Target, a Cupin domain protein from Planctomycetia: MQQNLFGNIPSSLPDELIETLASGDKVRVERIVSQGHHSAEDFWYDQEEAEWVLLLKGNARLVFQDPAEAVELQPGDYVLIAAHRKHRVDWTAPDTQTIWLAVFFRESTDD
Starting binder, a 69-residue minibinder: SQEEERAGKALARFQREMEEGELSPEEQLEMLIEVFEQFEKVPEFAGIAQIILEMLREELERVREEAQQ

Computed backbone of the complex, before any changes:
């Protein structure tokens, strides 16, 4: 099991590095590493899962709809994204690696 | 598992409290610690939960010290 969220990261990242750290029936934990990667301006995530995301290193900006909001993230900041709340990554710092820890989860339902 | 279901419900409760906007930064961290203490009981998540808990506990200490200034 990996014991250091800052380790084992390649120096070159042509695409975001996404690694599942733990997974169960309704919860998934990922480490995401970005370096200048961002969503297309007209692209919006609309996820079945809620997401608690913590920025561990670097800098990023998230943009939301309903209500429209932009959030600047520094290391230590976290954001809770409700299921189906449309959002996108506006930018990540191009001159450093930005490391995210994301917990995706679904509320228990009686389906 | 029952433990995973309990941990997920704890996280969902945290989400609802956050949406209400009534929690202080200290209270948010305390609830997150409780959440990940539940995840620590789930074998699939125990390792990552321990790492997250260490970070949350350090941040809670900083927030408490900042509140004392």
């Amino acid at each position: 099991m990996q014991q250091n969220l800052f380790g084992n990261i390649p120096s070159s990242l042509p695409d975001e590095l996404i690694e599942t750290l733990a997974s169960g029936d309704k919860v998934r934990v990922e480490r995401i590493v970005s370096q200048g990667h961002h969503s297309a301006e007209d692209f919006w995530y609309d996820q079945e899962e809620a997401e608690w995301v913590l920025l561990l290193k670097g800098n990023a900006r998230l943009v939301f709809q309903d209500p429209a909001e932009a959030v600047e993230l520094q290391p230590g900041d976290y954001v809770l994204i409700a299921a189906h709340r449309k959002h996108r990554v506006d930018w990540t710092a191009p001159d450093t690696q930005t490391i995210w820890l994301a917990v995706f989860f679904r509320e228990s339902t009686d389906d | 598992s029952q433990e995973e279901e309990r941990a997920g419900k704890a996280l969902a409760r945290f989400q609802r409290e956050m949406e209400e906007g009534e929690l202080s930064p200290e209270e948010q961290l305390e609830m997150l610690i409780e959440v990940f203490e539940q995840f620590e009981k789930v074998p699939e998540f125990a390792g990552i939960a321990q790492i997250i808990l260490e970070m949350l506990r350090e941040e809670l200490e900083r927030v408490r010290e900042e509140a004392q200034q």

Cupin domains are built around a barrel of β-strands, and the binder, a bundle of three helices, sits against strands and loops of this one. The middle of the site is greasy and aromatic: target residues V29, W52, L54, L56, Y78, L80, L101, V103 and F105. Around it lie loops with a different character, including backbone exposed near G24 and D25, and acidic side chains at D25, E107 and D111.

The starting binder meets the middle with L11 and M18 on helix 1, L32 and F36 on helix 2, and I52 and M55 on helix 3. F45, in the loop between helices 2 and 3, fits among target residues A22, S23, G24, V27 and V29. Polar contacts come from E4 and Q28. Every structure and every effect on binding described here is computed; nothing has been measured at the bench.

Each mutant below is built on the current lead, the best design so far. As you read, try to guess each result from the swap alone.

## Mutant 1: E4A

E4 sits near the start of the binder's helix 1, and this swap trims it to alanine. The E4A variant, set against the starting design, is predicted to be a far weaker binder of the target. In the lead, E4 rests against target G24 and hydrogen-bonds to the backbone of D25 and K26, despite the like charge of D25 nearby. A4 has no reliably modelled position. Alanine has no polar group to replace those hydrogen bonds, which probably accounts for much of the loss. The lead keeps E4.

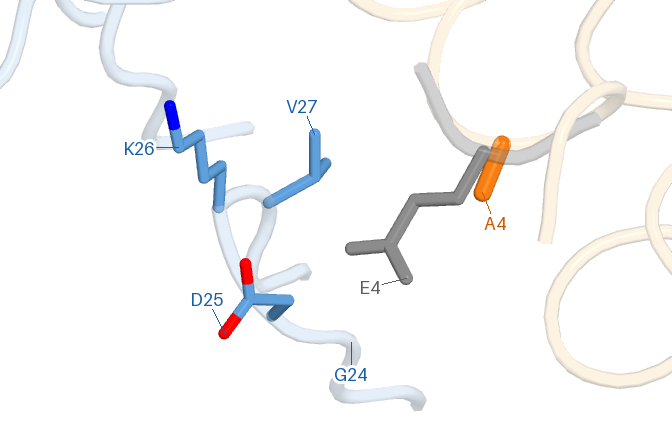
E4A beside target residues G24, D25, K26 and V27, with the old side chain in gray, the new one in orange and the target in blue. Each close-up shows one of several predicted models, with close polar atoms joined by dashes; the discussion ignores those that don't recur across predictions.

## Mutant 2: F14W + L56F

Two swaps enlarge side chains: F14W on helix 1 and L56F on helix 3. Here's the takeaway for F14W + L56F: predicted binding deteriorates badly against the current lead. Before the change, the binder's F14 only grazes target W52, Y78 and L80, and the binder's L56 has no lasting contact. Afterwards, neither new side chain can be placed with confidence. Added bulk at one or both positions may be hard to accommodate, but this pair can't say which swap matters more. Neither is carried forward.

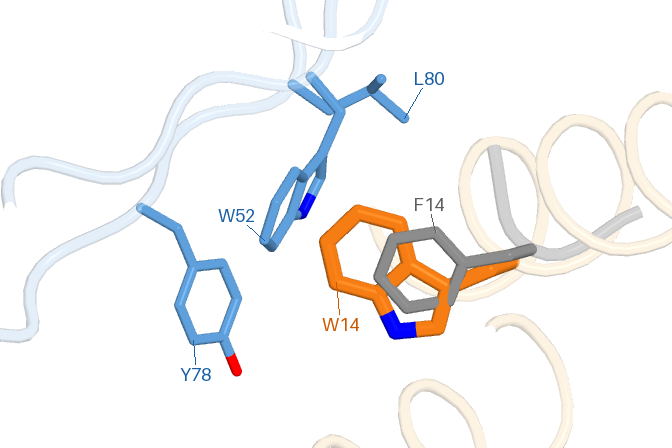
F14W beside target residues W52, Y78 and L80.

## Mutant 3: L11M

L11 lies on helix 1, facing the target's greasy middle, and methionine swaps one hydrophobic side chain for a longer, more flexible one. The L11M variant of this binder is predicted to be about the same as the current lead in binding. L11 touches target F105; M11 keeps that contact and adds W52 and V103. The extra contacts bring no predicted gain, and the model doesn't show why. Perhaps it matters most that the side chain stays hydrophobic. The lead keeps L11.

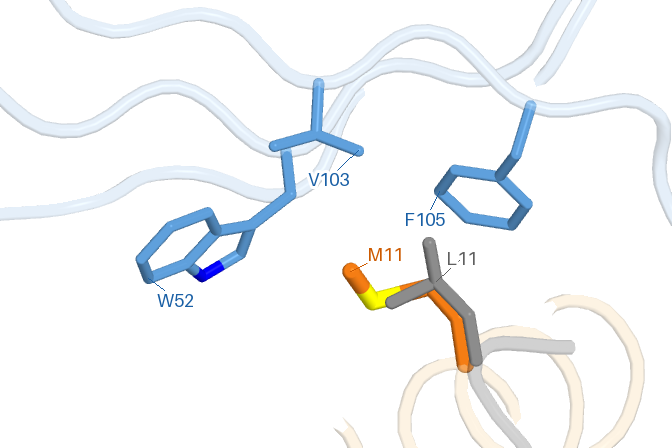
L11M beside target residues W52, V103 and F105.

## Mutant 4: Q15S

Q15 is one helical turn further along helix 1, and serine is a much shorter polar residue. The Q15S change is predicted to help binding relative to the current lead. Q15 lies against target L80 and F105. S15 still touches both and also forms a hydrogen bond with target E107. A small polar side chain may suit this spot, where a hydrophobic patch meets an acidic edge. Q15S joins the lead.

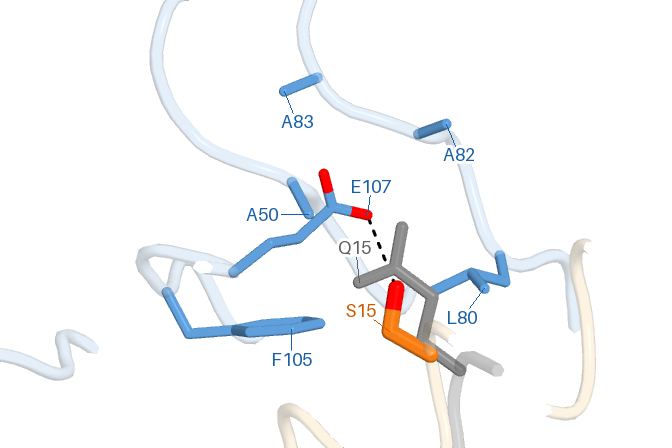
Q15S beside target residues A50, L80, A82, A83, F105 and E107.

## Mutant 5: F14W + L29N

F14W returns, now with L29N, which puts a polar side chain on helix 2. The F14W + L29N variant, set against the current lead, is predicted to be a weaker binder of the target. W14 gains real contact with target W52, Y78 and L80, where F14 had only brushed W52. N29 touches Y78 as lightly as L29 did. Elsewhere, the binder's M55 picks up target L54, but M18 loses L80 and Q28 loses its hydrogen bond to Y78. The larger tryptophan may gain its contacts at its neighbors' expense, though the pair leaves each swap's share open. The lead is unchanged.

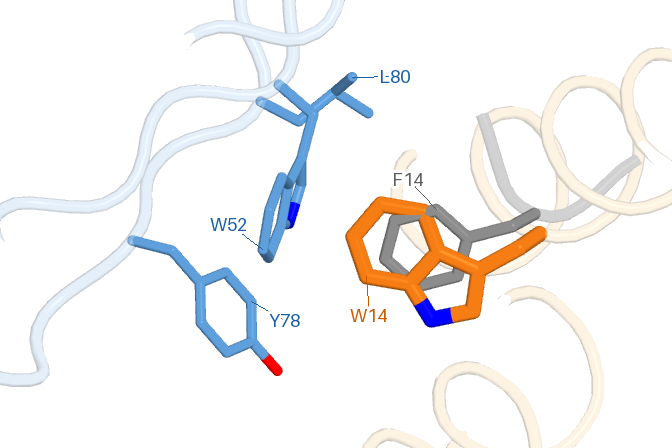
F14W beside target residues W52, Y78 and L80.

## Mutant 6: L11R + F39W

This mutant puts a positive charge at position 11 on helix 1 and a larger aromatic at position 39 on helix 2. Here's the takeaway for L11R + F39W: predicted binding deteriorates sharply against the current lead. The lead's L11 covers target F105, and its F39 covers target V27; neither replacement has a dependable modelled position. Arginine's charge is a likely poor match for the hydrophobic surface that L11 meets, but the effect of F39W can't be separated from it. Both original residues stay.

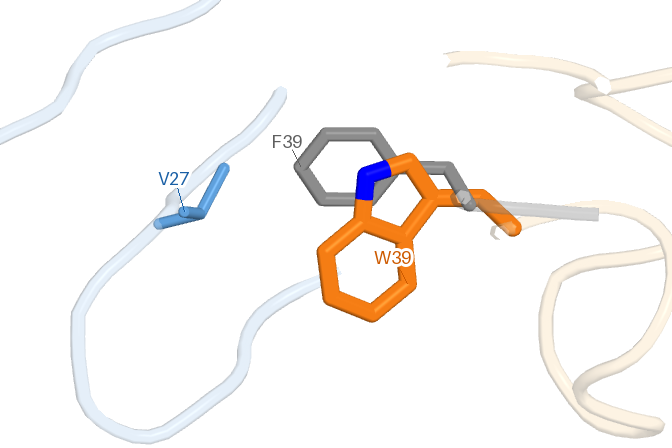
F39W laid onto the earlier design's pose, beside target residue V27.

## Mutant 7: Q28M

Q28 sits on helix 2 and hydrogen-bonds to target Y78. Methionine is similar in length but hydrophobic. The Q28M variant of this binder is predicted to be a far weaker binder than the current lead. M28 can't be positioned with any confidence. Methionine's side chain can't stand in for glutamine's polar group, so the lost hydrogen bond is a reasonable suspect. The lead keeps Q28.

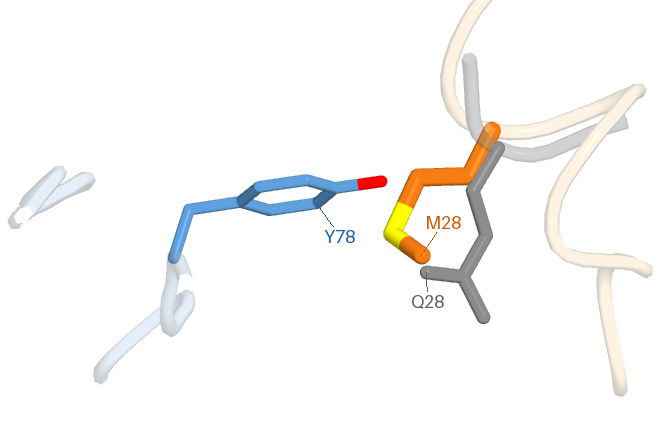
Q28M beside target residue Y78.

## Mutant 8: F14W

Here F14W is tried alone, with no companion swap. The F14W change is predicted to hurt binding relative to the current lead. On its own terms the new side chain does well: W14 presses on target W52 and L80, where F14 barely met W52. Yet the hydrogen bond between the binder's Q28 and target Y78 disappears again, as it did with F14W + L29N. The likely lesson is that a bulkier aromatic here costs more than its added contact returns. F14 remains in the lead.

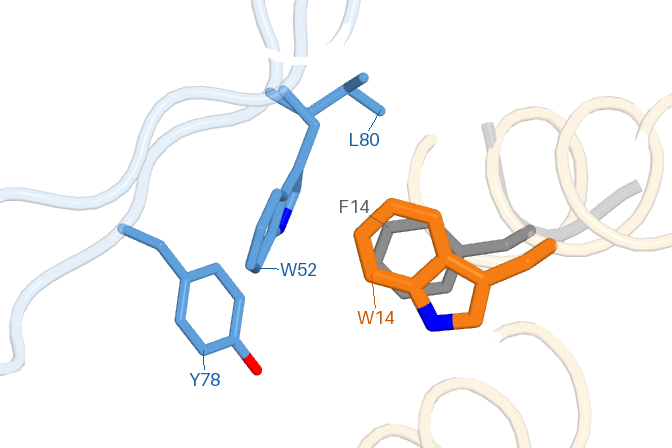
F14W on its own, beside target residues W52, Y78 and L80.

## Mutant 9: F45R

F45 occupies the loop between helices 2 and 3, and this swap replaces its aromatic ring with a long, charged side chain. The F45R variant, set against the current lead, is predicted to be a far weaker binder of the target. F45 touches five target residues: A22, S23, G24, V27 and V29. R45 has no trustworthy placement among them. A positive charge is probably a poor substitute for an aromatic ring in these largely nonpolar surroundings. F45 stays.

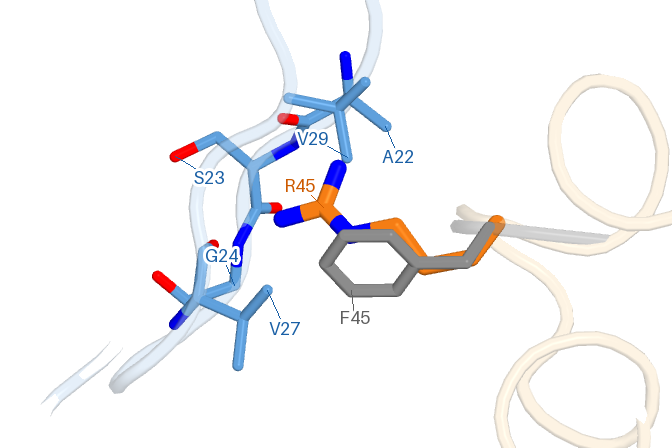
F45R laid onto the earlier design's pose, beside target residues A22, S23, G24, V27 and V29.

## Mutant 10: E44F

Next door in the same loop, E44 becomes phenylalanine, trading a negative charge for an aromatic ring. Here's the takeaway for E44F: predicted binding deteriorates severely against the current lead. E44 makes only faint contact with target A22 and S23, so there was little to lose directly, and F44 has no convincing modelled position. One possibility is that a second large ring beside F45 is hard to fit, but the contacts alone don't settle it. E44 stays.

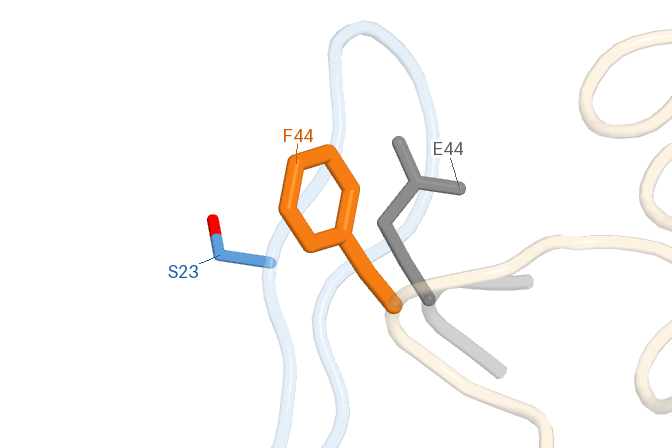
E44F beside target residue S23.

## Mutant 11: M55V

M55 is on helix 3, against the hydrophobic strands. Valine is also hydrophobic, but shorter and branched. The M55V variant of this binder is predicted to be a stronger binder than the current lead. M55 lies against target L56, whereas V55 lies against target L54, so one leucine contact replaces another. The number of partners doesn't explain the gain; a more compact side chain may simply fit better here. M55V joins Q15S in the lead.

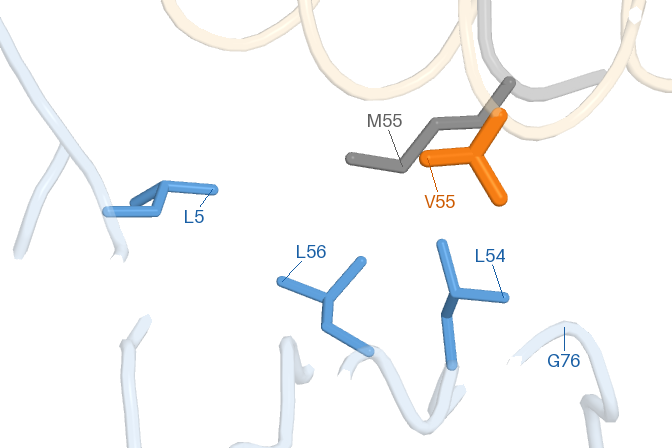
M55V beside target residues L5, L54, L56 and G76.

## Mutant 12: A12R + Q28M

A12R places a long, positive side chain on helix 1 near the target's acidic edge, while Q28M returns on helix 2. The A12R + Q28M change is predicted to hurt binding severely relative to the current lead. A12 lightly touches target F105, R106, E107 and T109, and Q28 holds its hydrogen bond to Y78. Neither R12 nor M28 settles into a confident position. Q28M had the same large predicted cost alone, so it may account for this result, leaving A12R unjudged. The lead is unchanged.

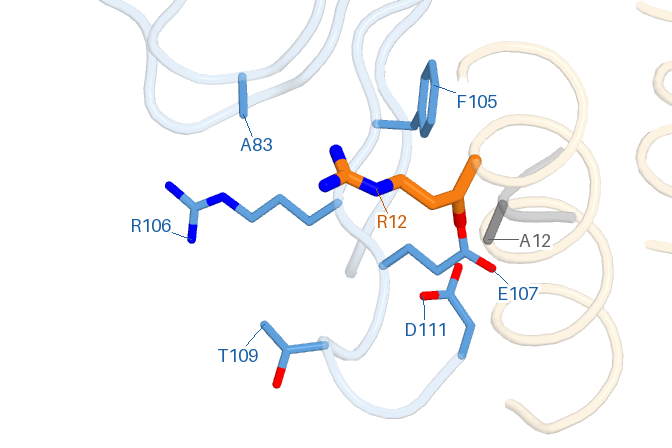
A12R beside target residues A83, F105, R106, E107, T109 and D111.

## Mutant 13: A12R + E59N

A12R appears again, this time with E59N, which removes a negative charge from helix 3. The A12R + E59N variant, set against the current lead, is predicted to be a stronger binder of the target. R12 now lies against target E107 and S108, and N59 hydrogen-bonds to the backbone of G76, where E59 had only rested on that glycine. L11 also gains target V27, while S15 loses its hydrogen bond to E107. Arginine's positive charge plausibly suits acidic E107, but the two swaps' shares can't be separated. Both join the lead.

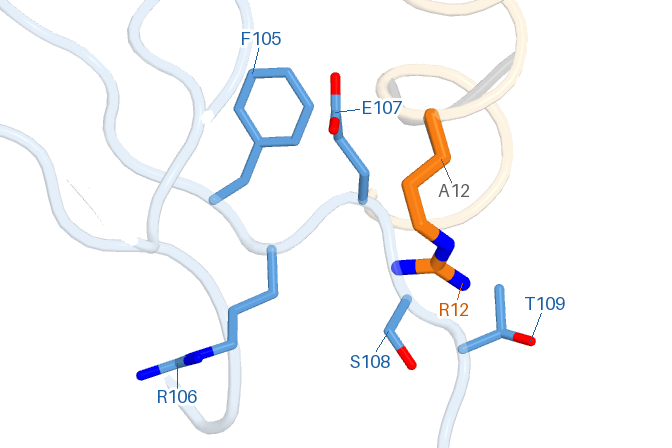
A12R beside target residues F105, R106, E107, S108 and T109.

## Mutant 14: F45Q

Position 45 is tested again, now with glutamine: polar like arginine, but uncharged. Here's the takeaway for F45Q: predicted binding deteriorates drastically against the current lead. F45 still touches target A22, S23, G24, V27 and V29, and Q45 finds no dependable place there. Since this swap adds no charge, charge alone can't explain the poor predictions at this position. Loss of the large hydrophobic ring fits both cases. F45 stays.

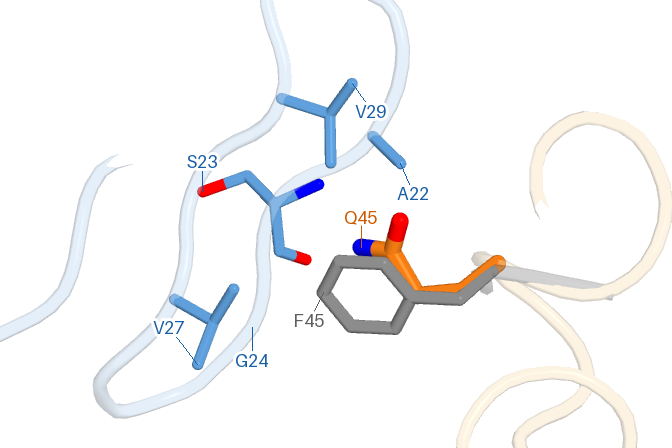
F45Q laid onto the earlier design's pose, beside target residues A22, S23, G24, V27 and V29.

## Mutant 15: E19Q

E19, late in helix 1, sits near target E107, negative facing negative. Glutamine removes the binder's charge but keeps a similar size. The E19Q variant of this binder is predicted to be about the same as the current lead in binding. Q19 hydrogen-bonds to E107, and the binder's R16 gains a salt bridge with target D111. Both changes look favorable on paper, and the contacts don't explain why they bring no predicted gain. The lead keeps E19.

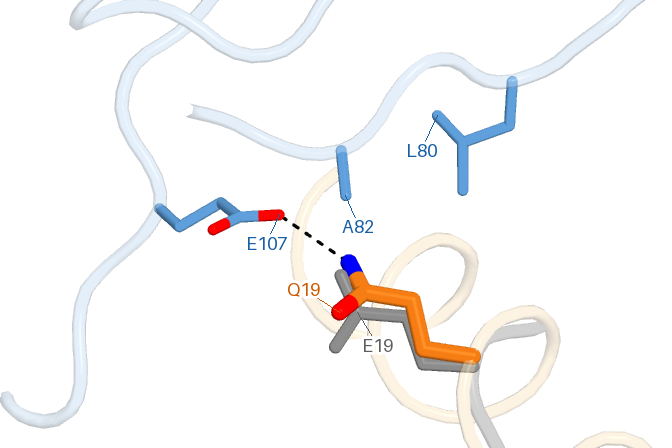
E19Q beside target residues L80, A82 and E107.

## Mutant 16: Q28Y

Q28 on helix 2 now becomes tyrosine, a bulkier aromatic that still carries a polar group. The Q28Y change is predicted to hurt binding severely relative to the current lead. Y28 lies against target Y78, but the hydrogen bond that Q28 made there is gone. Contact with the same target residue is evidently not enough in the model. Glutamine's particular mix of size and polarity seems to matter, since neither methionine nor tyrosine replaces it. Q28 stays.

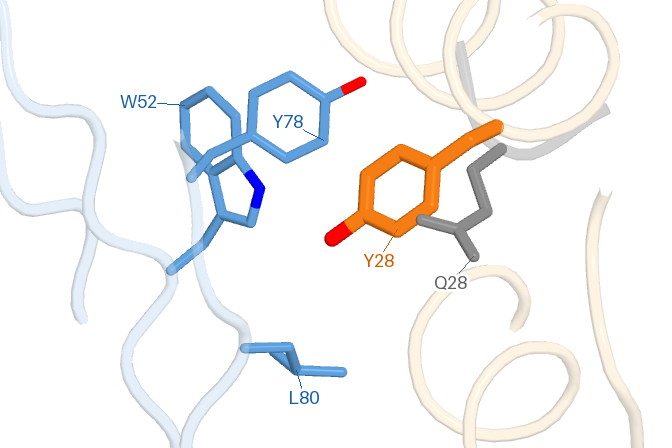
Q28Y beside target residues W52, Y78 and L80.

## The final design

The best design is the lead that emerged from mutant 13. It carries Q15S, M55V, A12R and E59N, and is predicted to bind far better than the starting binder.

Final binder: SQEEERAGKALRRFSREMEEGELSPEEQLEMLIEVFEQFEKVPEFAGIAQIILEVLRENLERVREEAQQ

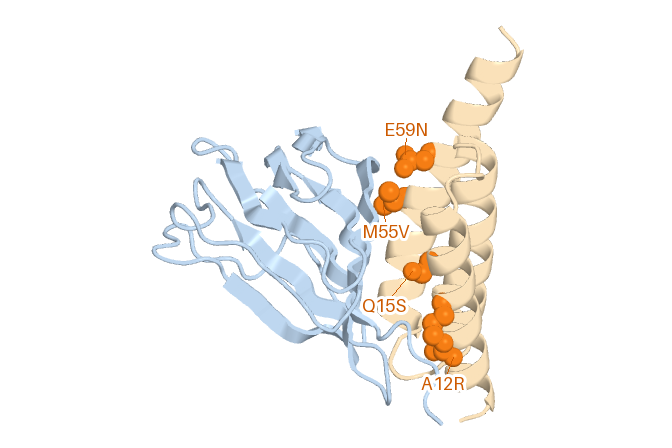
The whole final complex, with the target in pale blue, the binder in pale orange and the side chains that differ from the start as orange spheres.

## What this target wants from a binder

The predictions favor a hydrophobic core with polar contacts placed precisely around it. In the loop, position 45 needs a large hydrophobic ring to sit among A22, S23, G24, V27 and V29; both polar replacements fare very badly. Position 11 tolerates leucine or methionine. Arginine there looks risky, though it was tried only alongside F39W. L32, F36, I48, I51 and I52 also cover hydrophobic target residues, but no swap tests them.

Two polar residues look hard to replace: E4, which reaches the backbone near D25, and Q28, which hydrogen-bonds to Y78. Near E107, a small serine at 15 is favored over glutamine. Arginine at 12 appears in the final design, but its benefit is known only together with E59N, as is that of asparagine at 59 beside G76.

Size needs care too. Valine is favored over methionine at 55, while tryptophan at 14 is unfavorable even alone, despite touching more of the target. E44F also fares very badly. Before making a swap, then, ask what the old side chain does and what its neighbors may lose, because in these predictions added contact alone doesn't guarantee better binding.